Biochemist: A lone arginine stands out among the acidic side chains at this site on the target, a nuclear transport factor 2 family protein from Chloroflexota.

The target reads: MTQTESVVQELLALDQERLQAMADNDVDTLNRILSDDLSYVHTSAAVDTKESFTSGIASGRLNYESIVSSNTAVRLYGDDTALVTGNADVRVNGNEFSLQFTDVYIKKDAGWQLVSWHATRLP

The starting antibody Fv, numbered sequentially along each chain, reads: VH: QVQLQQSGPRLVRPSQTLSLTCAISGDSDKTRAKRYSWIRQSPSRGLEWLGRTLFKVKWTNDYAVSVKSRITVNPDTSRNQFTLQLNSVTPEDTALYYCARKGKGPYILDIWGQGTLVTVSS VL: QSALTQPASVSGSPGQSITISCTGTSSAIGNYNFVSWYQQHPDKAPKVLLYEVSKRPSGVSSRFSGSKSGNTASLTISGLQAEDQADYHCSSYVSFVGYVFGGGTKLTVL

In silico complex, binder last:
């Protein structure tokens, strides 16, 4: 496996871990993966920060019964910037829908962190 | 150590409601979502997932399409248990019923109850 | 009918390796890594052997390994032993459907 292929697999695994942490209310894992300057744009156009997102997970305002991504791809830019794109099927607070997303990851001293999630609802 | 202990009647007549209880012990981590499922097993269909309950800040449920119109899972946080109710049973609902917990990791059922054989007949 | 297809039976001799297949769709297997494997001895509840295609829980022998290629997941048991004689079930998770299981495979150790 090349270094590029290894980084791609690392980011795909990290993004899966983030989604699973959201579904499991695993705030410790979210605190590690989410950047302090996170912008999380929901399909409703509502925006969460890292603090409001993790608080929302813990309180049940954001109650992800499931979130499952597919058709995921990674694009690398330089050594420290990556996009993860894909689709997700979501059940959150009893509402089921599909979306298309773009994630932006930045490599920091402690590893890759999510700085942006942006989603559009699919019909 | 997490354990799931099942109880409930072993014989149910057609058209009645099957009701089973799963008691949970040792699952003390209150900071994470907990998911518990009902699964049944028969010679003709093998293992079949019926539904799950999600124990988080609030309760939500998912049910398999095949039983969605007849199933209810009722959590009871105060007694650390949950029940399965399956209405309008027929002999095709005869099966060995299990409850199971989702473990750490995606969609793993890591702890299973002992199983309860339920026979539906007159 | 099962969303995942397994052979009904397989057999092997002590010391050999055997492989059990589990075939599904891209939505069940190909596009995701949610495959788990369960061992079930007679009159016992299933016990998880593998999750996330190839990961072993603590206490499961390294003789059990898993892989996936396309829409087919595989469980391999190396160094076959008499106590491996059991039923083996694969499972996965499908969005908006829930857990799905294979029909099970009876392993006979001869």
């Amino acid at each position: 496996m090349t270094q590029t292929e290894s980084v791609v697999q690392e980011l795909l695994a990290l993004d899966q871990e983030r989604l699973q942490a959201m579904a499991d209310n695993d705030v410790d894992t979210l605190n590690r993966i989410l950047s302090d300057d996170l912008s999380y744009v929901h399909t409703s156009a509502a925006v969460d920060t890292k603090e409001s997102f993790t608080s929302g997970i813990a309180s049940g305002r954001l109650n992800y019964e499931s979130i499952v991504s597919s058709n995921t791809a990674v694009r690398l830019y330089g050594d420290d910037t990556a996009l993860v794109t894909g689709n997700a099927d979501v059940r959150v607070n009893g509402n089921e829908f599909s979306l298309q997303f773009t994630d932006v990851y930045i490599k920091k001293d402690a590893g890759w962190q999510l700085v942006s999630w942006h989603a559009t609802r699919l019909p | 150590q997490v354990q799931l202990q099942q109880s409930g009647p072993r014989l149910v007549r057609p058209s009645q409601t099957l009701s089973l209880t799963c008691a949970i012990s040792g699952d003390s981590d209150k900071t994470r979502a907990k998911r518990y499922s009902w699964i049944r097993q028969s010679p003709s269909r093998g293992l079949e997932w019926l539904g799950r309950t999600l124990f988080k800040v609030k309760w939500t449920n998912d049910y398999a399409v095949s039983v969605k119109s007849r199933i209810t899972v009722n959590p009871d946080t105060s007694r650390n248990q949950f029940t399965l109710q399956l209405n309008s049973v027929t002999p095709e609902d005869t099966a060995l019923y299990y409850c199971a917990r989702k473990g750490k990791g995606p969609y793993i059922l890591d702890i299973w109850g002992q199983g309860t054989l339920v026979t539906v007949s007159s | 009918q099962s969303a995942l297809t397994q052979p009904a039976s397989v057999s092997g001799s002590p010391g050999q390796s055997i492989t059990i297949s589990c075939t599904g769709t891209s939505s069940a297997i190909g596009n995701y890594n949610f495959v788990s494997w369960y061992q079930q001895h007679p009159d016992k509840a299933p016990k998880v052997l593998l999750y996330e295609v190839s990961k072993r829980p603590s206490g499961v022998s390294s003789r059990f390994s898993g892989s996936k290629s396309g829409n087919t997941a595989s469980l391999t048991i190396s160094g076959l032993q008499a106590e491996d004689q059991a039923d083996y079930h694969c499972s996965s998770y499908v969005s908006f459907v829930g857990y799905v299981f294979g029909g099970g495979t009876k392993l006979t150790v001869l």

Structural biologist: Every structure here, like every gain, loss or tie, is a computational estimate rather than a measurement.

Biochemist: What do heavy-chain asparagine in place of Arg35 and arginine in place of Thr60 do to binding?

Structural biologist: They impair predicted binding. Neither this mutant nor the starting design, our incumbent, docks reliably, so contacts cannot say why.

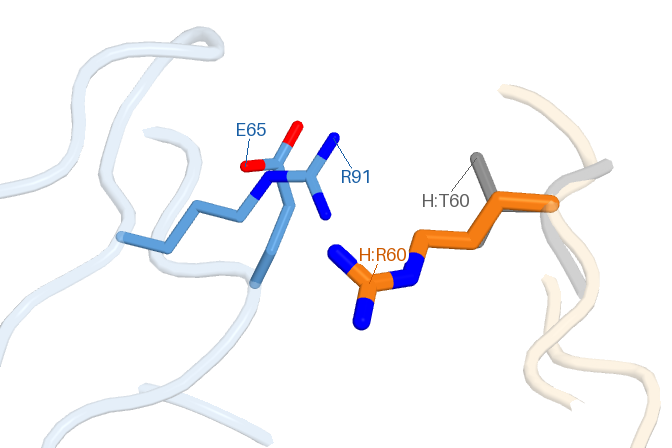
Heavy-chain arginine (new, orange) in place of Thr60 (old, gray, overlaid), with target Glu65 and Arg91 (blue). In every panel, a dashed line is a polar contact in that particular model; the text goes by what most predictions agree on, which may be fewer bonds.

Biochemist: Is glycine in place of heavy-chain Ala33, with aspartate in place of light-chain Ser95, worth pursuing?

Structural biologist: No, it is predicted to bind worse. It adds flexibility to CDR-H1 and charge to CDR-L3, but placement stays uncertain.

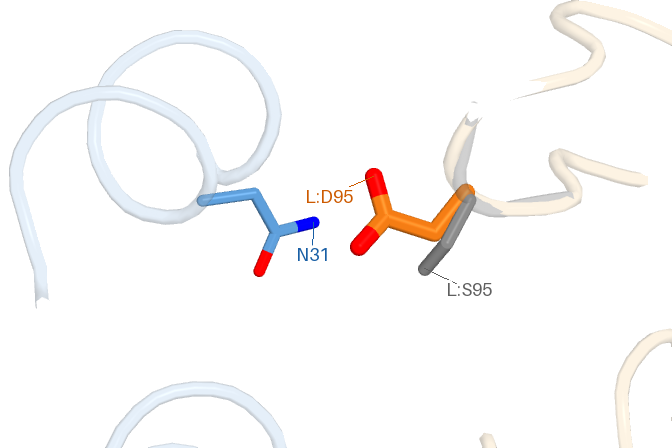
Light-chain aspartate in place of Ser95, overlaid, with target Asn31.

Biochemist: Are heavy-chain tyrosine in place of Arg32, isoleucine in place of Arg52, and leucines in place of Lys58 and Tyr107 likely to harm binding?

Structural biologist: Yes, harm is predicted. Three positive charges go, and no dependable interface emerges.

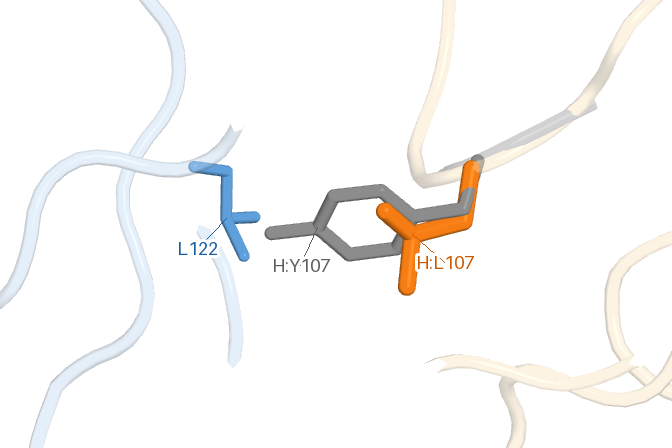
Heavy-chain leucine in place of Tyr107, overlaid, with target Leu122.

Biochemist: Are light-chain phenylalanine in place of Tyr32 and methionine in place of Phe96 bad news?

Structural biologist: Yes, for predicted binding. A hydroxyl and an aromatic ring disappear, with no trustworthy contacts to show which matters.

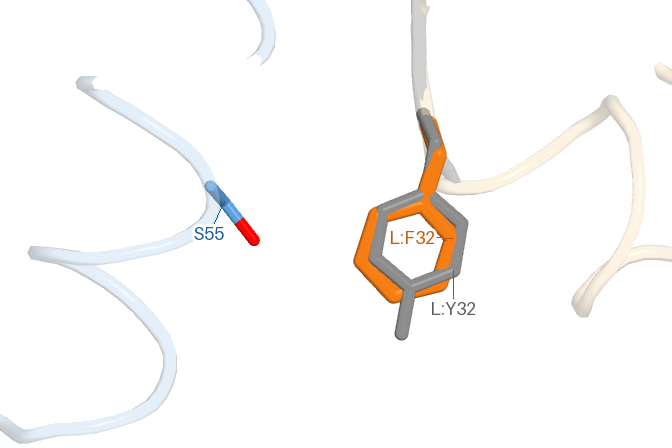
Light-chain phenylalanine in place of Tyr32, overlaid, with target Ser55.

Biochemist: With heavy-chain isoleucine in place of Arg35 and threonine in place of Lys56, is the complex more or less stable?

Structural biologist: Probably less stable, as modelled. Two long, basic side chains go, but the docking is too uncertain to interpret.

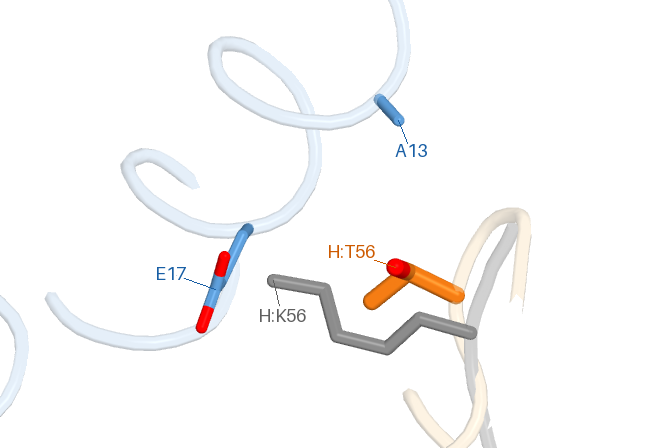
Heavy-chain threonine in place of Lys56, overlaid, with target Ala13 and Glu17.

Biochemist: Should I avoid combining heavy-chain tyrosine in place of Arg32 and glutamine in place of Asn61 with light-chain tryptophan in place of Tyr93 and asparagine in place of Phe96?

Structural biologist: Yes, predicted binding drops, again without a settled interface to explain it.

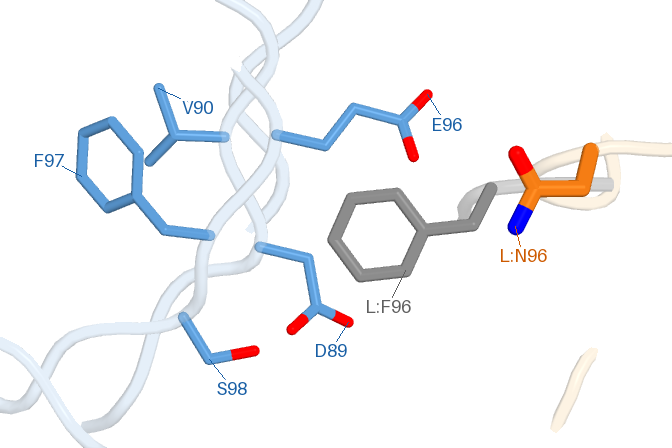
Light-chain asparagine in place of Phe96, with target Asp89, Glu96 and Phe97.

Biochemist: Explain the effect of heavy-chain serine in place of Thr31, threonine in place of Arg32, glycine in place of Pro106 and phenylalanine in place of Leu109.

Structural biologist: They greatly enhance predicted binding, and this mutant becomes the incumbent. It docks convincingly, with heavy-chain Ser31 grazing target Asn25 and heavy-chain Thr32 resting against target Asp26. Heavy-chain Gly106 and Phe109 make no lasting target contact, though they may reshape CDR-H3. This mutant alone cannot apportion credit.

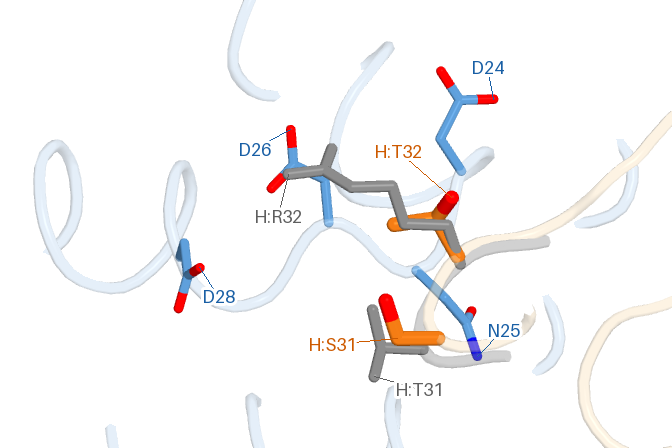
Heavy-chain threonine in place of Arg32 and serine in place of Thr31, with target Asn25 and Asp26.

Biochemist: Is asparagine in place of heavy-chain Thr32, with isoleucine in place of light-chain Phe96, worth pursuing?

Structural biologist: No, computed binding is worse. The asparagine meets target Val27 instead of Asp26. The phenylalanine lies against target Asp89, Glu96 and Phe97, whereas isoleucine only brushes Glu96, perhaps for want of a broad ring. The antibody shifts: heavy-chain Ala33 and Arg35 lose their bonds to target Asp24, although that arginine gains hydrogen bonds to target Asn25 and Asn63.

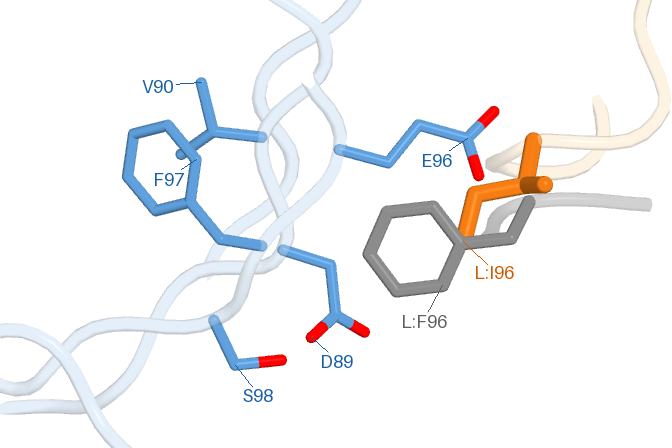
Light-chain isoleucine in place of Phe96, with target Asp89, Glu96 and Phe97.

Biochemist: Is harm likely from heavy-chain lysine in place of Arg35 and glycine in place of Leu54, plus light-chain aspartate in place of Tyr32 and arginine in place of Tyr93?

Structural biologist: Yes, severe harm is predicted, and reliable docking is lost. In the incumbent, heavy-chain Arg35 forms a salt bridge with target Asp24, heavy-chain Leu54 leans on target Glu65, and light-chain Tyr32 hydrogen-bonds to target Asp89. The new aspartate might repel that last acid, but no change is isolated.

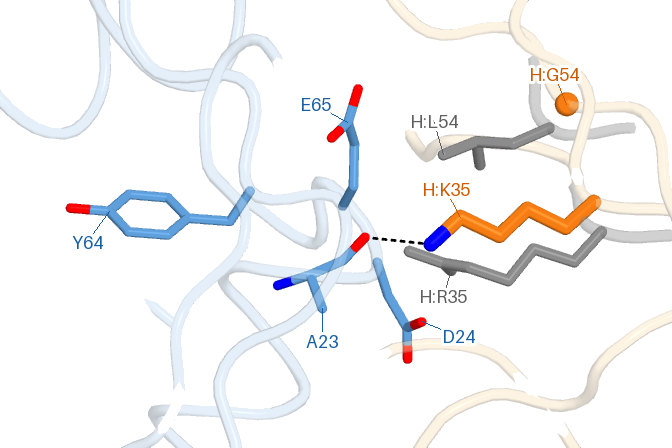
Heavy-chain lysine in place of Arg35 and glycine in place of Leu54, with target Asp24 and Glu65.

Biochemist: Take heavy-chain tryptophan in place of Val57, glycine in place of Lys102 and asparagine in place of Tyr107, with light-chain aspartate in place of Glu52. Is that bad news?

Structural biologist: Yes, expected binding weakens. Tryptophan keeps valine's contacts with target Ser59 and Gly60 and adds Ile57 and Ala58, while aspartate preserves a hydrogen bond to target Gln16. However, the tyrosine's packing against target Val68 disappears, as does heavy-chain Arg35's bond to the target Glu65 backbone. Those losses may outweigh the gains.

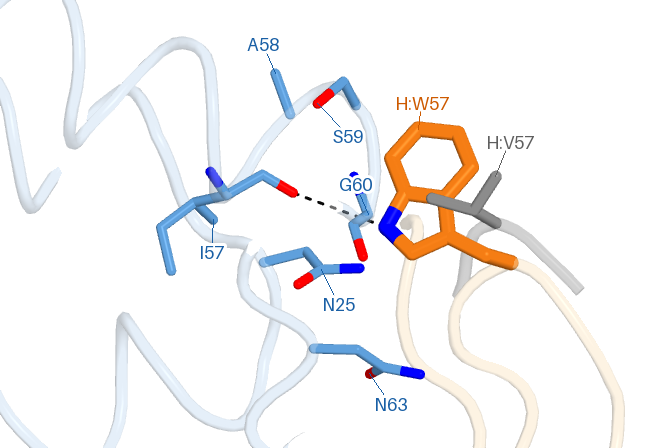
Heavy-chain tryptophan in place of Val57, with target Ile57, Ala58, Ser59 and Gly60.

Biochemist: Does stability rise or fall with heavy-chain aspartate in place of Ser31, lysine in place of Arg35 and serine in place of Tyr107, plus light-chain arginine in place of Phe96?

Structural biologist: Predicted stability falls sharply, leaving no clear docking. Removing the rings that cover target Val68 and Phe97 may contribute, as may adding an acid near target Asp24 and Asp26.

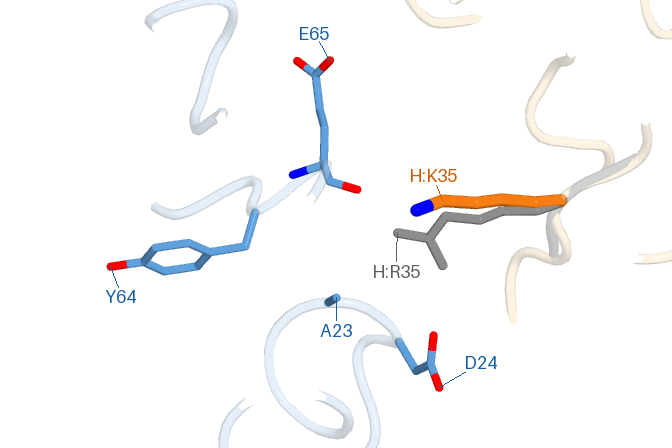
Heavy-chain lysine in place of Arg35, overlaid on the incumbent, with target Ala23, Asp24 and Glu65.

Biochemist: Should phenylalanine in place of heavy-chain Lys56, with glycine in place of light-chain Glu52, be avoided?

Structural biologist: Yes, modelled binding drops steeply. The lysine hydrogen-bonds to target Asn25, Asn63 and the backbones of Met22 and Tyr64; phenylalanine's ring has no such donor and finds no stable contact. Glycine loses the bond to target Gln16, and the antibody shifts. Either change could be responsible.

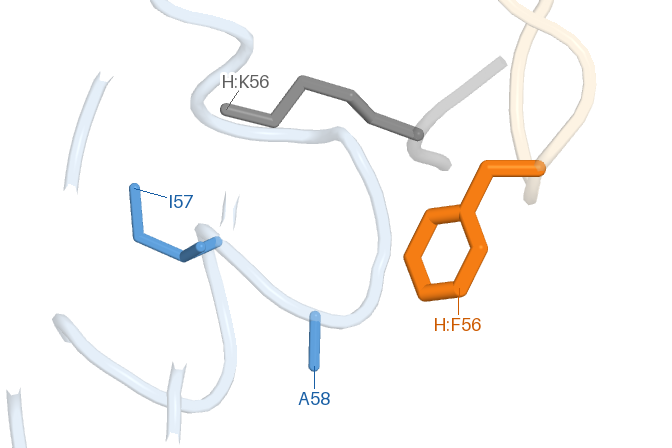
Heavy-chain phenylalanine in place of Lys56, overlaid, with target Ile57 and Ala58.

Biochemist: What do heavy-chain histidine in place of Arg35 and glutamate in place of Asn61 do?

Structural biologist: They leave predicted binding about unchanged, so the incumbent stays. Histidine gives up arginine's bridge to target Asp24 and its bonds to the Ala23 and Glu65 backbones. Glutamate, like asparagine, only skims target Arg91. Meanwhile, heavy-chain Arg52 gains a salt bridge to target Glu65, and light-chain Tyr93 a hydrogen bond to target Ser66, which may compensate.

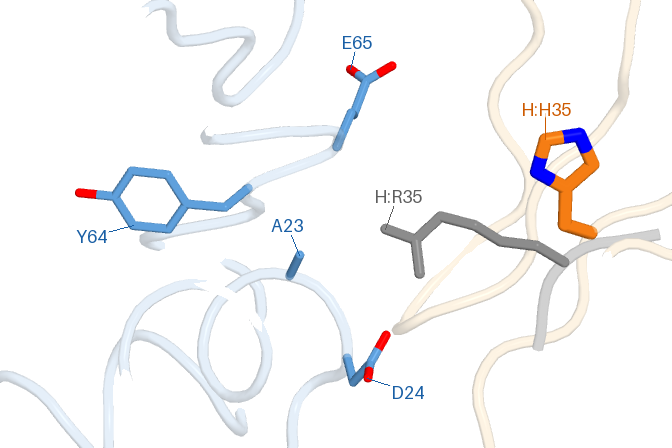
Heavy-chain histidine in place of Arg35, with target Ala23, Asp24 and Glu65.

Biochemist: Is it worth pursuing heavy-chain serine in place of Arg35, tyrosine in place of Leu54 and threonine in place of Val57, with light-chain isoleucine in place of Phe96?

Structural biologist: No, predicted binding is far worse, and placement becomes uncertain. Since heavy-chain Arg35 can sometimes be spared, disturbed packing against target Glu65, Ser59, Gly60 or Phe97 may share the blame.

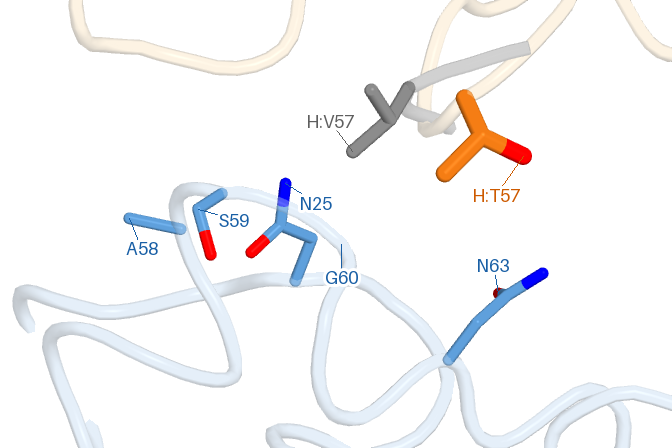
Heavy-chain threonine in place of Val57, with target Ser59 and Gly60.

Biochemist: Are heavy-chain threonine in place of Ser31 and arginine in place of Thr32 likely to be harmful?

Structural biologist: No, they are predicted to be roughly neutral, and the incumbent stands. Threonine grazes target Asp24 and Asn25, and arginine adds a salt bridge to target Asp26 without evident benefit. Both restore starting residues, suggesting that the earlier large gain comes from heavy-chain Gly106, Phe109 or both.

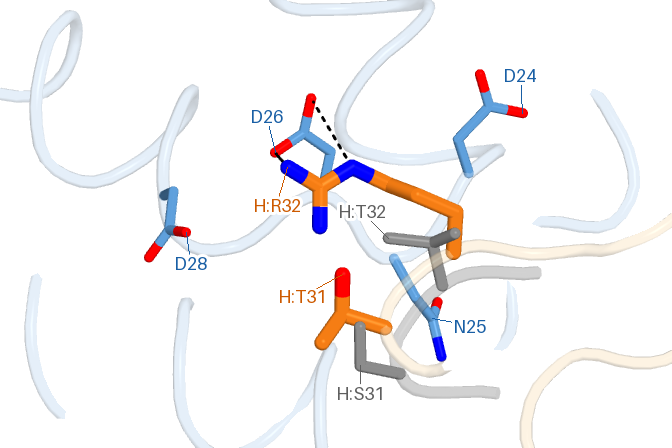
Heavy-chain arginine in place of Thr32 and threonine in place of Ser31, with target Asp24, Asn25 and Asp26.

Biochemist: With heavy-chain threonine in place of Ser28 and alanine in place of Gly103, is the complex more or less stable?

Structural biologist: More stable, as computed, making this the new incumbent. Neither position holds the target before or after, so direct contacts don't explain it. Heavy-chain Arg52 gains a salt bridge with target Glu65, possibly through subtle loop adjustments.

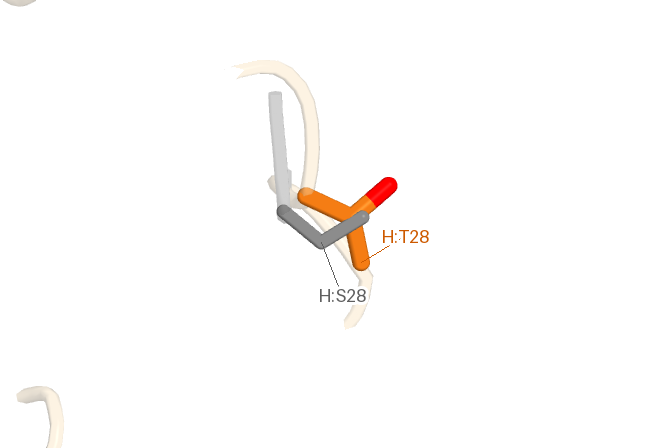
Heavy-chain threonine in place of Ser28, with no target residue close enough to draw.

Biochemist: Which design is best overall?

Structural biologist: That one, predicted to bind far better than the start. It carries heavy-chain Thr28, Ser31, Thr32, Ala103, Gly106 and Phe109, with the light chain unchanged.

It reads: VH: QVQLQQSGPRLVRPSQTLSLTCAISGDTDKSTAKRYSWIRQSPSRGLEWLGRTLFKVKWTNDYAVSVKSRITVNPDTSRNQFTLQLNSVTPEDTALYYCARKAKGGYIFDIWGQGTLVTVSS VL: QSALTQPASVSGSPGQSITISCTGTSSAIGNYNFVSWYQQHPDKAPKVLLYEVSKRPSGVSSRFSGSKSGNTASLTISGLQAEDQADYHCSSYVSFVGYVFGGGTKLTVL

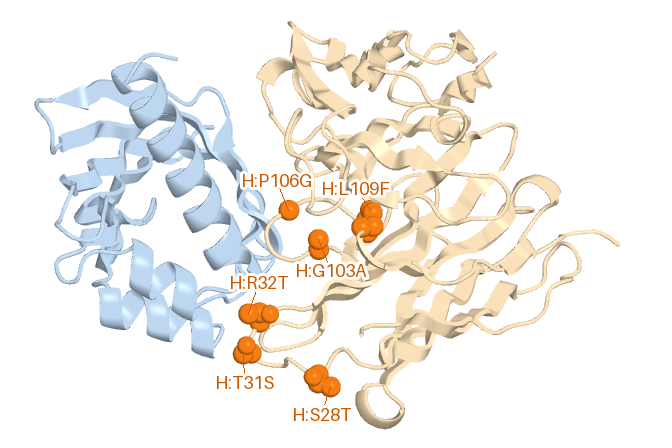
The final complex, target pale blue and binder pale orange, with side chains that differ from the start as orange spheres.

Biochemist: What does this target want from a binder?

Structural biologist: The predictions favor hydrogen-bond donors and complementary charges on the heavy chain. Its Lys56 reaches target Asn25 and nearby backbone, its Arg35 and the backbones of its Ala33 and Gly105 hold target Asp24, and its Arg52 and Asp62 pair with target Glu65 and Arg91, respectively. Heavy-chain Leu54 and Val57 supply aliphatic packing.

They also favor aromatic rings over the target's strands. Heavy-chain Tyr107 and light-chain Tyr32, Phe34 and Tyr93 surround target Val68, and light-chain Phe96 meets target Phe97. Light-chain Tyr32 and Ser95 add hydrogen bonds to target Asp89.

Keep heavy-chain Gly106 with Phe109, and Thr28 with Ala103, pairs that seem to help indirectly. Heavy-chain positions 31 and 32 allow some variation, and 35 accepts histidine alongside heavy-chain Glu61. Avoid stripping away the rings or heavy-chain Lys56's amine, or setting an acid against target Asp89, though each warning rests on mutants with several changes.